# A minibinder against a tryptophan-bearing site on MA03_08005

A tryptophan on one of the target's helices is the most distinctive residue of this site, with aliphatic side chains nearby and charged ones around them. The target is the putative HTH-type transcriptional regulatory protein MA03_08005 from Thermofilaceae, and the binder is a helical miniprotein of 65 residues. However plausible they look, all structures and binding effects here are computed, not measured.

Target sequence: MTEEKPRHASPLYVKLPESEYCIDYILVAEKNVVLAKESDDASKITPGTANTLKTIADFLDALPIILSNKISGEKLEESIVYSRHNIPVVSHETFKHLFTGGRAPLIYFSHGGVYVKVRGKKLKELREKMGLSRGELAWRIGVSNKAIVNYEEGESDVSLDVAWKLEKLFGDVIFEEVSTESLKEIFNEKIKAPDSEPRDAILRSVFIELRSYGFKNYVFSKVPFDAGVKFAREKINVKIAIKEESSSKDIMIASKVSEHTHTPLVVIANTLDEVGDEENLVVVKSKDPRKVRDAILNIFKREGQQVHFQ

Starting binder: MSKIEKDFEELKEMFKNLSDDNIDEAIKKGKELVEKVDKEENPPIRYLIIKLLSKEMIKEMEERR

A model of the two together, with the target as the first chain:
């Protein structure tokens, strides 16, 4: 497993070992954590795999992406973002361009259609330079006045038909490339963590109590964490990952993911003297749910106070 | 106005009037149009739209055959 820690624009990535996880890469690019799953054909990604990837992405506030050369047997086009189970699908070349500032995608498939992003302020500026009211533009391109307001204010993107007509009037300058940030807005909507109960009795007890404090509880499979708890209200966003006793290798992988995603990790270990020299790692050497709860609450108090001080 | 736009209009007309007599030629024209777009450095959005729609037309024609 090879890591690189870029100092500025280059993404930091971690390649996860073996294919037993639903995540092959974790990348950090400026403001965004990206969870990438490779597939030879994105149509082979099942709803179960997609839900697993979305669940961990929702917990981590991350963007899930499928890297593939094909969808339904057809080669992916560059500069287009496809969709599988409401997860963005891109070619390896398009993925590289998202992070390096090369030719980023212009067209995306989403629930309900195929769209192009518009630079709303630029559209308004050029419309006014042509002396067109919103109503006049709406009439020319066959949309409602409300649609023009939405485009100019960045509230909606345009269909291919509208993009075609706008390009003929104003040129390409009014279109915006799709970024990882815009993909999070486009695809992260409506993702909800499954309401699953953990099989472990310690976690069940802890989760019951933490729900009363307003935490959202996560149970994972096929990712390096077993569970997680998250409190996300207004200006507070604290997430804590949980790993149960496992091999030293699996705990080391979880610790690396914890570090790269800046997500504190609680390890529940009965008998192991685990490595406790990692940052963001708290080892609880007890099967007592109260001690697990207290470790989680101590982390929450520390992290929540940092948001308050700012 | 451009060659690519003119080729696309021709492809659309062939597709609208598709028959067993012209289907192989229509497929060939569609594939040539996609290749022309692929050669463009930083193509405008309308060329990308042309490419996407042309590939859909090619797929439908190949399935009909």
């Amino acid at each position: 497993m090879t890591e690189e820690k870029p100092r500025h624009a280059s993404p930091l990535y971690v390649k996860l070992p073996e294919s037993e996880y639903c995540i092959d890469y974790i990348l950090v690019a400026e403001k965004n954590v990206v969870l990438a799953k490779e597939s030879d054909d994105a149509s082979k990604i099942t709803p179960g795999t997609a839900n697993t990837l979305k669940t961990i992405a929702d917990f981590l506030d991350a963007l899930p992406i499928i890297l593939s050369n094909k969808i339904s047997g057809e080669k992916l086009e560059e500069s287009i973002v496809y969709s599988r189970h409401n997860i963005p699908v891109v070619s390896h070349e398009t993925f590289k361009h998202l992070f390096t500032g090369g030719r980023a995608p212009l067209i995306y498939f989403s629930h309900g259609g195929v769209y192009v992003k518009v630079r709303g302020k630029k559209l308004k500026e050029l419309r006014e330079k042509m002396g067109l009211s919103r109503g006049e533009l709406a009439w020319r391109i066959g949309v409602s006045n409300k649609a023009i307001v939405n485009y100019e204010e960045g509230e909606s993107d345009v269909s291919l038909d509208v993009a075609w007509k706008l390009e003929k009037l104003f040129g390409d300058v009014i279109f915006e490339e799709v970024s990882t940030e815009s993909l999070k807005e486009i695809f992260n909507e409506k993702i909800k963590a499954p309401d699953s109960e953990p099989r472990d009795a310690i976690l069940r007890s802890v989760f019951i109590e933490l729900r009363s404090y307003g935490f959202k509880n996560y149970v994972f499979s096929k990712v390096p964490f077993d569970a997680g708890v998250k409190f996300a209200r207004e200006k507070i966003n604290v997430k804590i990952a949980i790993k149960e006793e496992s091999s030293s290798k699996d705990i080391m992988i979880a610790s690396k993911v914890s570090e790269h995603t800046h997500t504190p990790l609680v390890v529940i270990a009965n008998t192991l003297d685990e490595v406790g020299d990692e940052e963001n790692l708290v080892v609880v050497k007890s099967k007592d749910p109260r001690k697990v709860r207290d470790a989680i609450l101590n982390i929450f108090k520390r992290e929540g106070q940092q948001v308050h001080f700012q | 106005m451009s060659k690519i736009e003119k080729d696309f209009e021709e492809l659309k007309e062939m597709f609208k009037n598709l028959s067993d007599d012209n289907i192989d030629e229509a497929i060939k024209k569609g594939k040539e149009l996609v290749e022309k777009v692929d050669k463009e450095e930083n193509p405008p959005i309308r060329y990308l739209i042309i490419k996407l729609l042309s590939k859909e037309m090619i797929k439908e024609m190949e399935e009909r055959r």

The starting binder, the first incumbent, docks through helix 3. Its R46, I49 and I50 lie against target W164, and R46 forms a salt bridge with target E167. Binder I45 rests among target L106, I107, V116, E167 and F175, while binder K51 and K55 pair with target E77. Each mutant is made from the incumbent, the best design so far, and compared with it.

## Helix 3 and the surface around target W164

The first mutant changes I to K at position 49 and, honestly, looks like a large step backward in predicted binding. I49 lies against target L160 and W164, whereas the K49 binder cannot be placed reliably. Burying a charge between those hydrophobic side chains is probably too costly.

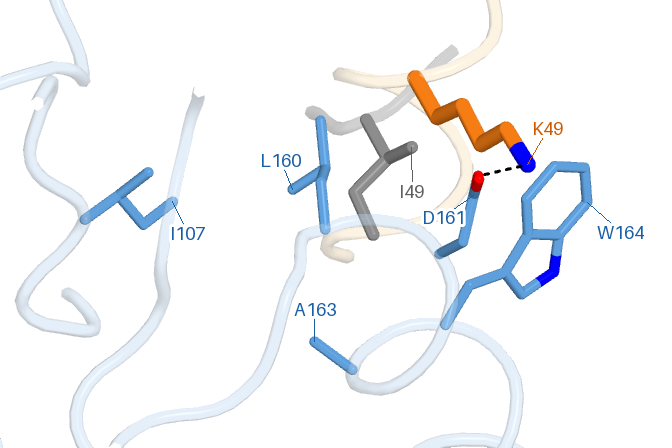
I to K at position 49, with the old side chain gray, the new one orange, and target residues including L160 and W164 blue. Only one of the repeated predictions is pictured each time, with dashes for its possible hydrogen bonds; the text follows the consensus of the predictions, so the two can differ.

Changing R to W at position 46 together with L to M at position 48 likely disfavors complex formation, by a wide predicted margin. R46 contacts target W164 and E167, while L48 only grazes target S79, L106 and I107. The mutant has no dependable docking, and the damage cannot be assigned to either change.

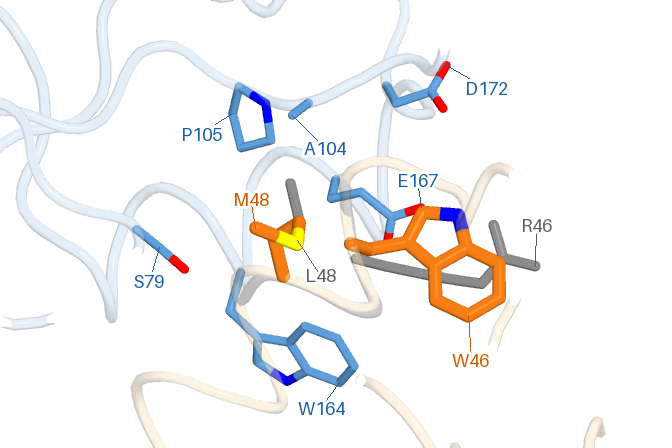
R to W at position 46 and L to M at position 48 near target S79, P105, W164 and E167, with the old binder laid onto the new pose.

After E to I at position 5 and L to E at position 48, the predicted affinity is about the same. Position 5, on helix 1, makes no lasting target contact either way. E48 gains a hydrogen bond to target S79 and a salt bridge with target R103, perhaps only repaying the cost of stripping water from its carboxylate. Neither change is kept.

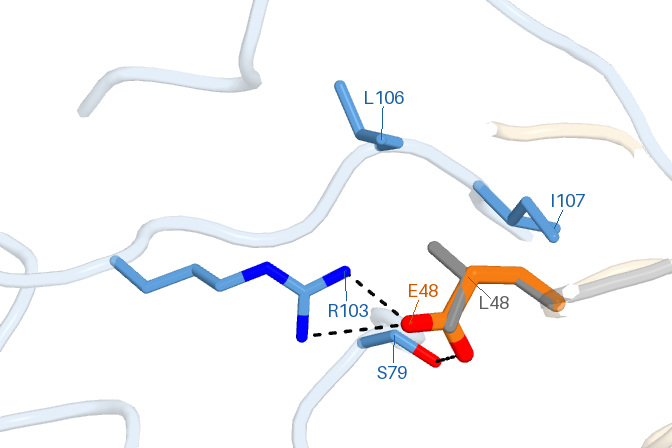
L to E at position 48, with target S79, R103, L106 and I107.

Predicted binding with R to F at position 46 worsens. Phenylalanine cannot reproduce the arginine's salt bridge with target E167. A ring might in principle stack on target W164, but no reliable arrangement emerges to support that.

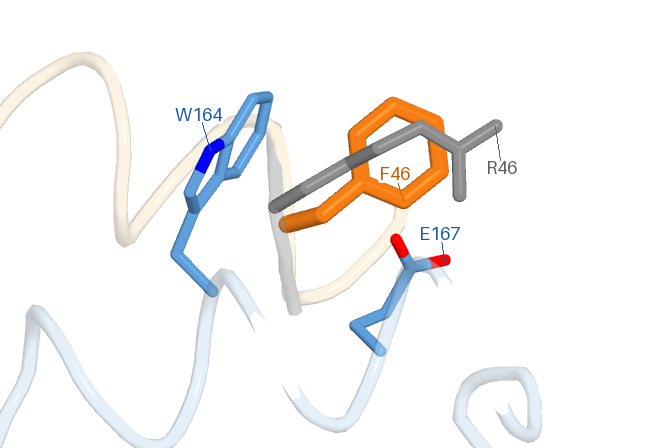
R to F at position 46, beside target W164 and E167.

The mutant with L to E at position 48 and K to G at position 55 looks like a step backward in the prediction, and its placement is uncertain. E48 is tolerated in the earlier pairing, so suspicion falls on G55, though it is not tested alone. Glycine gives up the lysine's salt bridge with target E77 and tends to loosen helices.

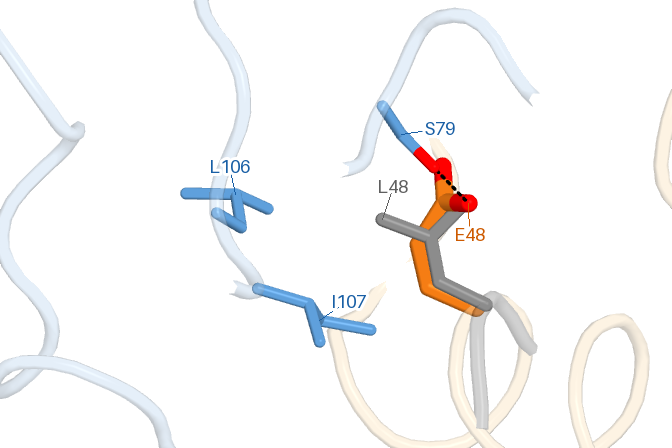
L to E at position 48, near target S79, L106 and I107.

I to Q at position 45 likely leaves modelled complex formation about unchanged. Q45 trades the isoleucine's largely hydrophobic contacts for target P105 and D172 and a hydrogen bond to the backbone of target R103. Binder I49 gains target F175, while K51 loses its salt bridge with target E77 and binder D38 escapes that residue's like charge. The gains and losses seem to cancel, and I45 stays.

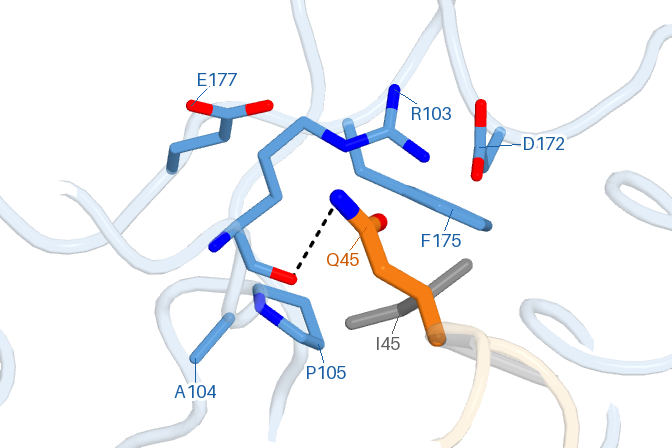
I to Q at position 45 near target R103, P105 and D172, with the old binder laid onto the new pose.

After R to H at position 46, the expected affinity is lower. No trustworthy docking replaces the arginine's contacts with target W164 and E167. Histidine is shorter and mostly neutral, and like the other rings tried here it may fit this spot poorly.

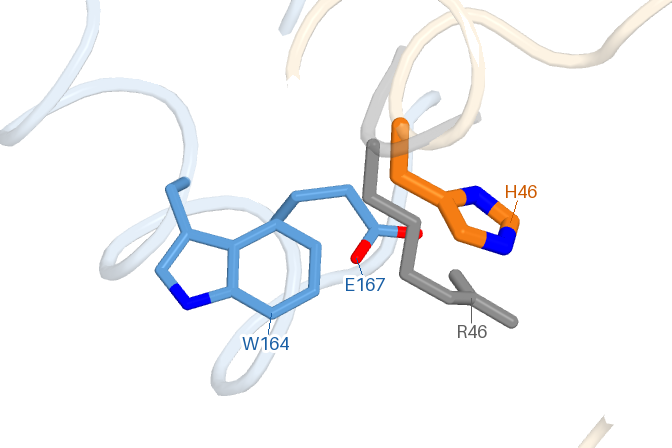
R to H at position 46, with target W164 and E167.

Computed binding with I to A at position 49 and L to M at position 52 worsens. In the incumbent, I49 covers target L160 and W164 and L52 meets target I80; the mutant finds no settled position. Alanine may leave a hydrophobic gap, but methionine's added flexibility could also contribute.

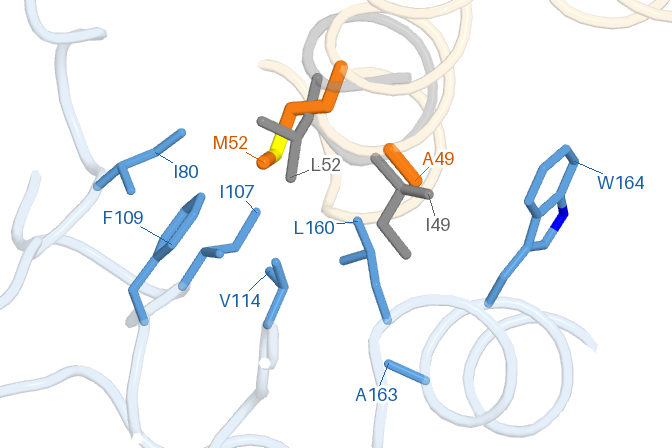
I to A at position 49 and L to M at position 52, with target I80, I107, L160 and W164.

## From target P105 to target L160

Honestly, the mutant with I to F at position 45 looks like a large improvement in predicted binding. The binder shifts, and F45 lies against target R103, A104, P105, D172, F175 and E177, leaving the isoleucine's partners L106, I107 and V116. Binder L48 settles onto target S79 and P105, and L52 reaches target E77. Binder D38 no longer sits near E77's like charge, although K51 loses its packing there and I49 loses target L160. The broad ring plausibly seats the whole helix better. This mutant becomes the incumbent.

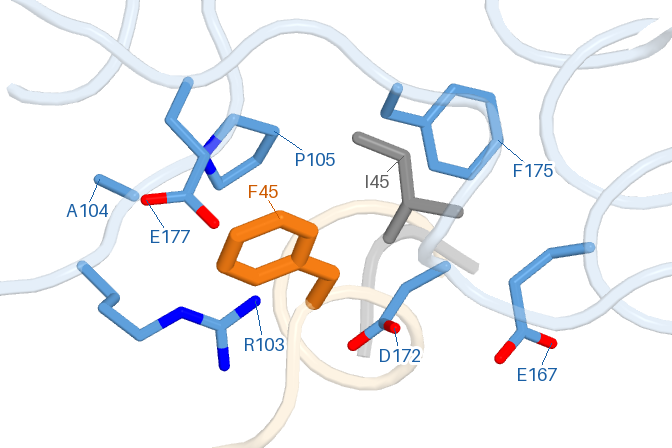
I to F at position 45, among target R103, A104, P105, D172, F175 and E177.

E to Q at position 56 is predicted to leave complex formation essentially unaffected. Both side chains only skim target V114 and L160 from helix 3, so the charge seems to matter little here. E56 stays.

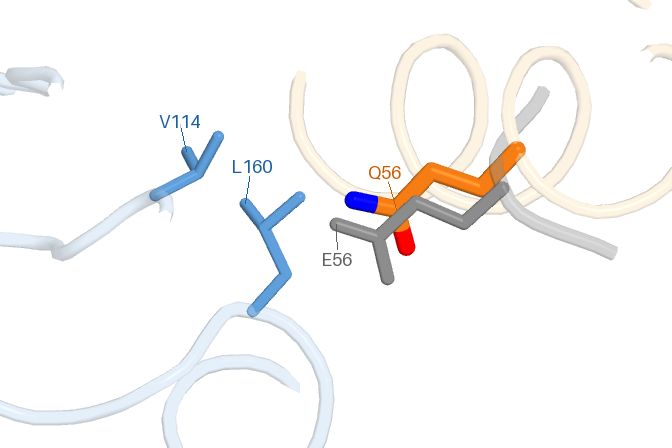
E to Q at position 56, near target V114 and L160.

After L to S at position 52, the modelled affinity is far lower. L52 fits among target E77, I80, I107 and L160, and with serine the binder has no well-defined placement. A small polar side chain presumably cannot fill this mostly hydrophobic space.

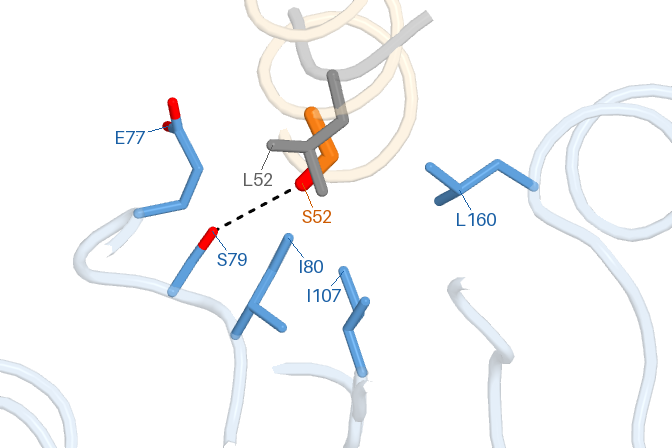
L to S at position 52, with target E77, I80, I107 and L160.

Predicted binding with F to Q at position 45 and K to S at position 55 worsens sharply. Q45 retains many of the ring's neighbors and hydrogen bonds to the backbone of target R103, but loses target F175 and E177. S55 drops the salt bridge with target E77, and binder I49 loses target A163. The new hydrogen bonding apparently cannot cover these losses, though each change's share is unknown.

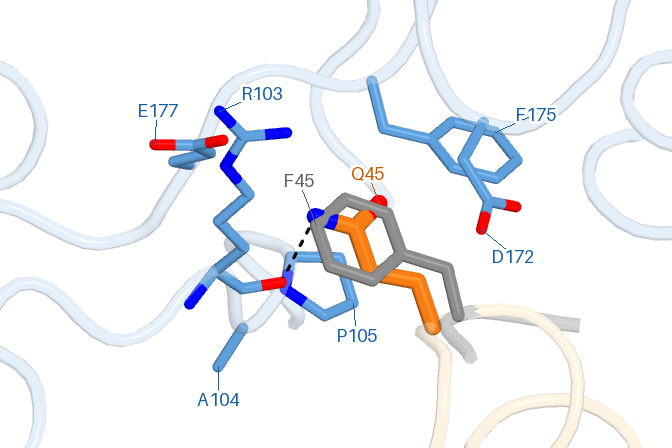
F to Q at position 45, with target R103, P105, D172 and F175.

## Helices 1 and 3 along the target helix

The mutant with K to N at position 12 and F to L at position 45 looks like a wash in the prediction. On helix 1, N12 loses the lysine's faint contact with target W164. The binder shifts, placing L45 against target L106, I107 and F175. Binder P43 gains a backbone hydrogen bond to target R103 and I49 regains target L160, while L48 loses its packing and D38 returns near target E77.

An aromatic ring therefore seems dispensable at position 45. The contacts do not clearly explain why this mutant keeps pace when the similar isoleucine falls far short. The incumbent keeps K12 and F45.

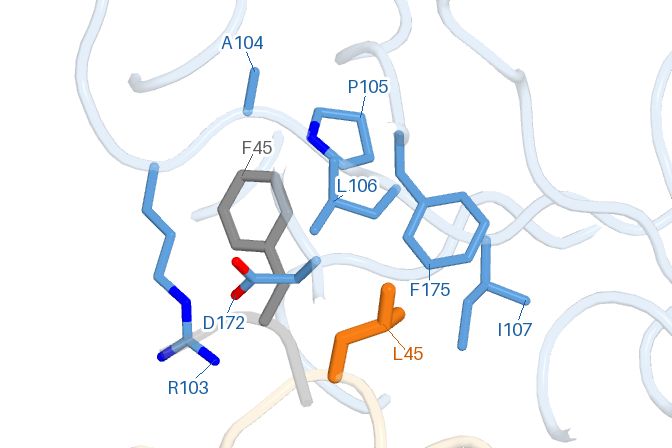
F to L at position 45, among target P105, L106, I107 and F175.

E to Q at position 9 with L to V at position 53 likely disfavors complex formation, and the computed loss is large. On helix 1, Q9 gives up the salt bridge with target K168. On helix 3, L53 contacts target L160, D161 and W164, whereas the shorter valine scarcely reaches L160. Either loss, or both, could be responsible.

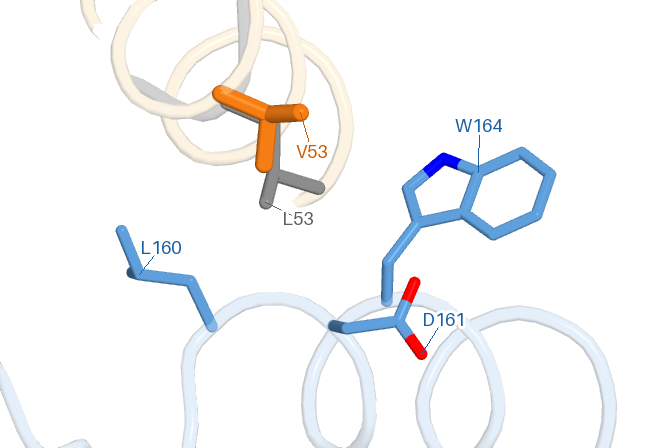
L to V at position 53, with target L160, D161 and W164.

After R to N at position 46, the predicted affinity is much the same. In this incumbent R46 leans on target E167 without a salt bridge, and N46 touches both E167 and W164. Positive charge thus seems optional in this pose, which differs from the one in which the rings are tested. R46 stays.

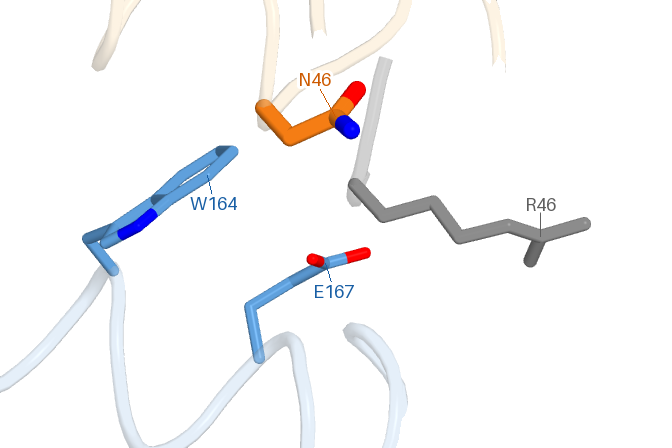
R to N at position 46, beside target W164 and E167.

Modelled binding with L to I at position 53 holds. Isoleucine loses target D161 but keeps L160 and W164, suggesting that covering the hydrophobic pair is what counts here. The change is not carried forward.

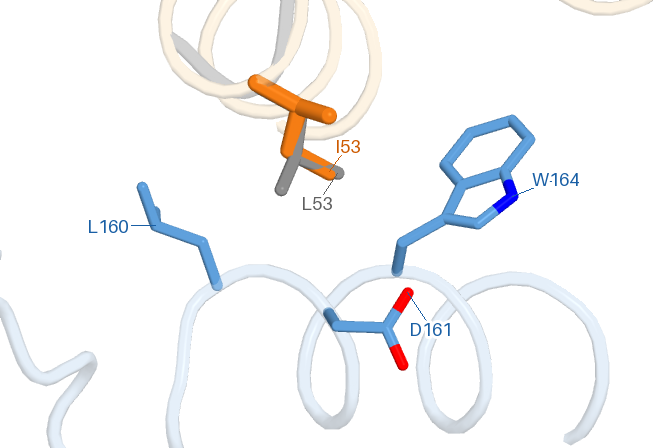
L to I at position 53, with target L160, D161 and W164.

Honestly, the mutant with K to L at position 12 and I to L at position 49 looks like an improvement in predicted binding. L12, like the lysine, only brushes target W164. L49 keeps target A163 and W164 and exchanges F175 for E167. Binder E56 now rests on target L160, while F45 gives up target R103, A104 and E177. Leucine's different branching may suit the target helix, but position 12 may contribute too. Both changes enter the incumbent.

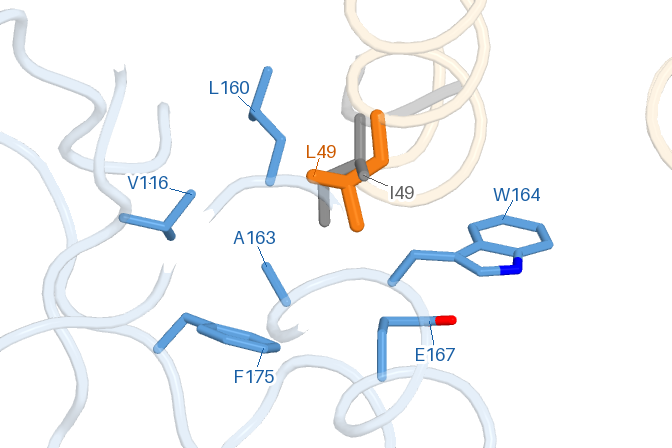
I to L at position 49, among target A163, W164, E167 and F175.

## The whole interface

This last incumbent is the best design overall, and is predicted to bind far better than the start. It carries K to L at position 12, I to F at position 45 and I to L at position 49.

Final binder: MSKIEKDFEELLEMFKNLSDDNIDEAIKKGKELVEKVDKEENPPFRYLLIKLLSKEMIKEMEERR

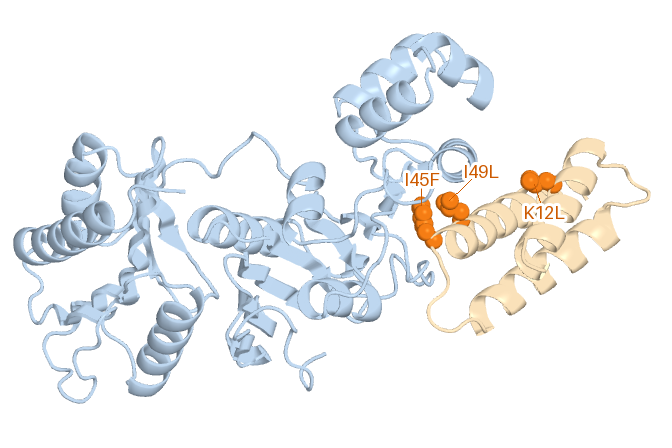
The whole final complex, with the target pale blue, the binder pale orange, and side chains that differ from the start as orange spheres.

The predictions favor a hydrophobic face on helix 3 with side chains large enough to cover the site. Binder L49, I50 and L53 gather around target W164, joined by F8 from helix 1. L52 spans target I107 and L160, and L48 meets target S79, P105 and I107. Position 53 accepts leucine or isoleucine. At position 45, beside target P105 and F175, phenylalanine is favored over isoleucine and probably glutamine, while leucine does comparably in a paired change.

Around this core, the favored design pairs binder E9 with target K168, R46 with target E167, and K55 with target E77. The charges at positions 9 and 55 look worth keeping, although each is removed only alongside another change. Position 46 tolerates asparagine in the F45 background.

The predictions argue against lysine at position 49, serine at position 52 and, at least in the starting pose, rings at position 46. Shrinking position 49 or 53 also looks risky, on the evidence of paired changes. Added polar contacts at positions 45 and 48 bring no predicted gain, so well-fitted hydrophobic coverage appears to be the first priority against this target.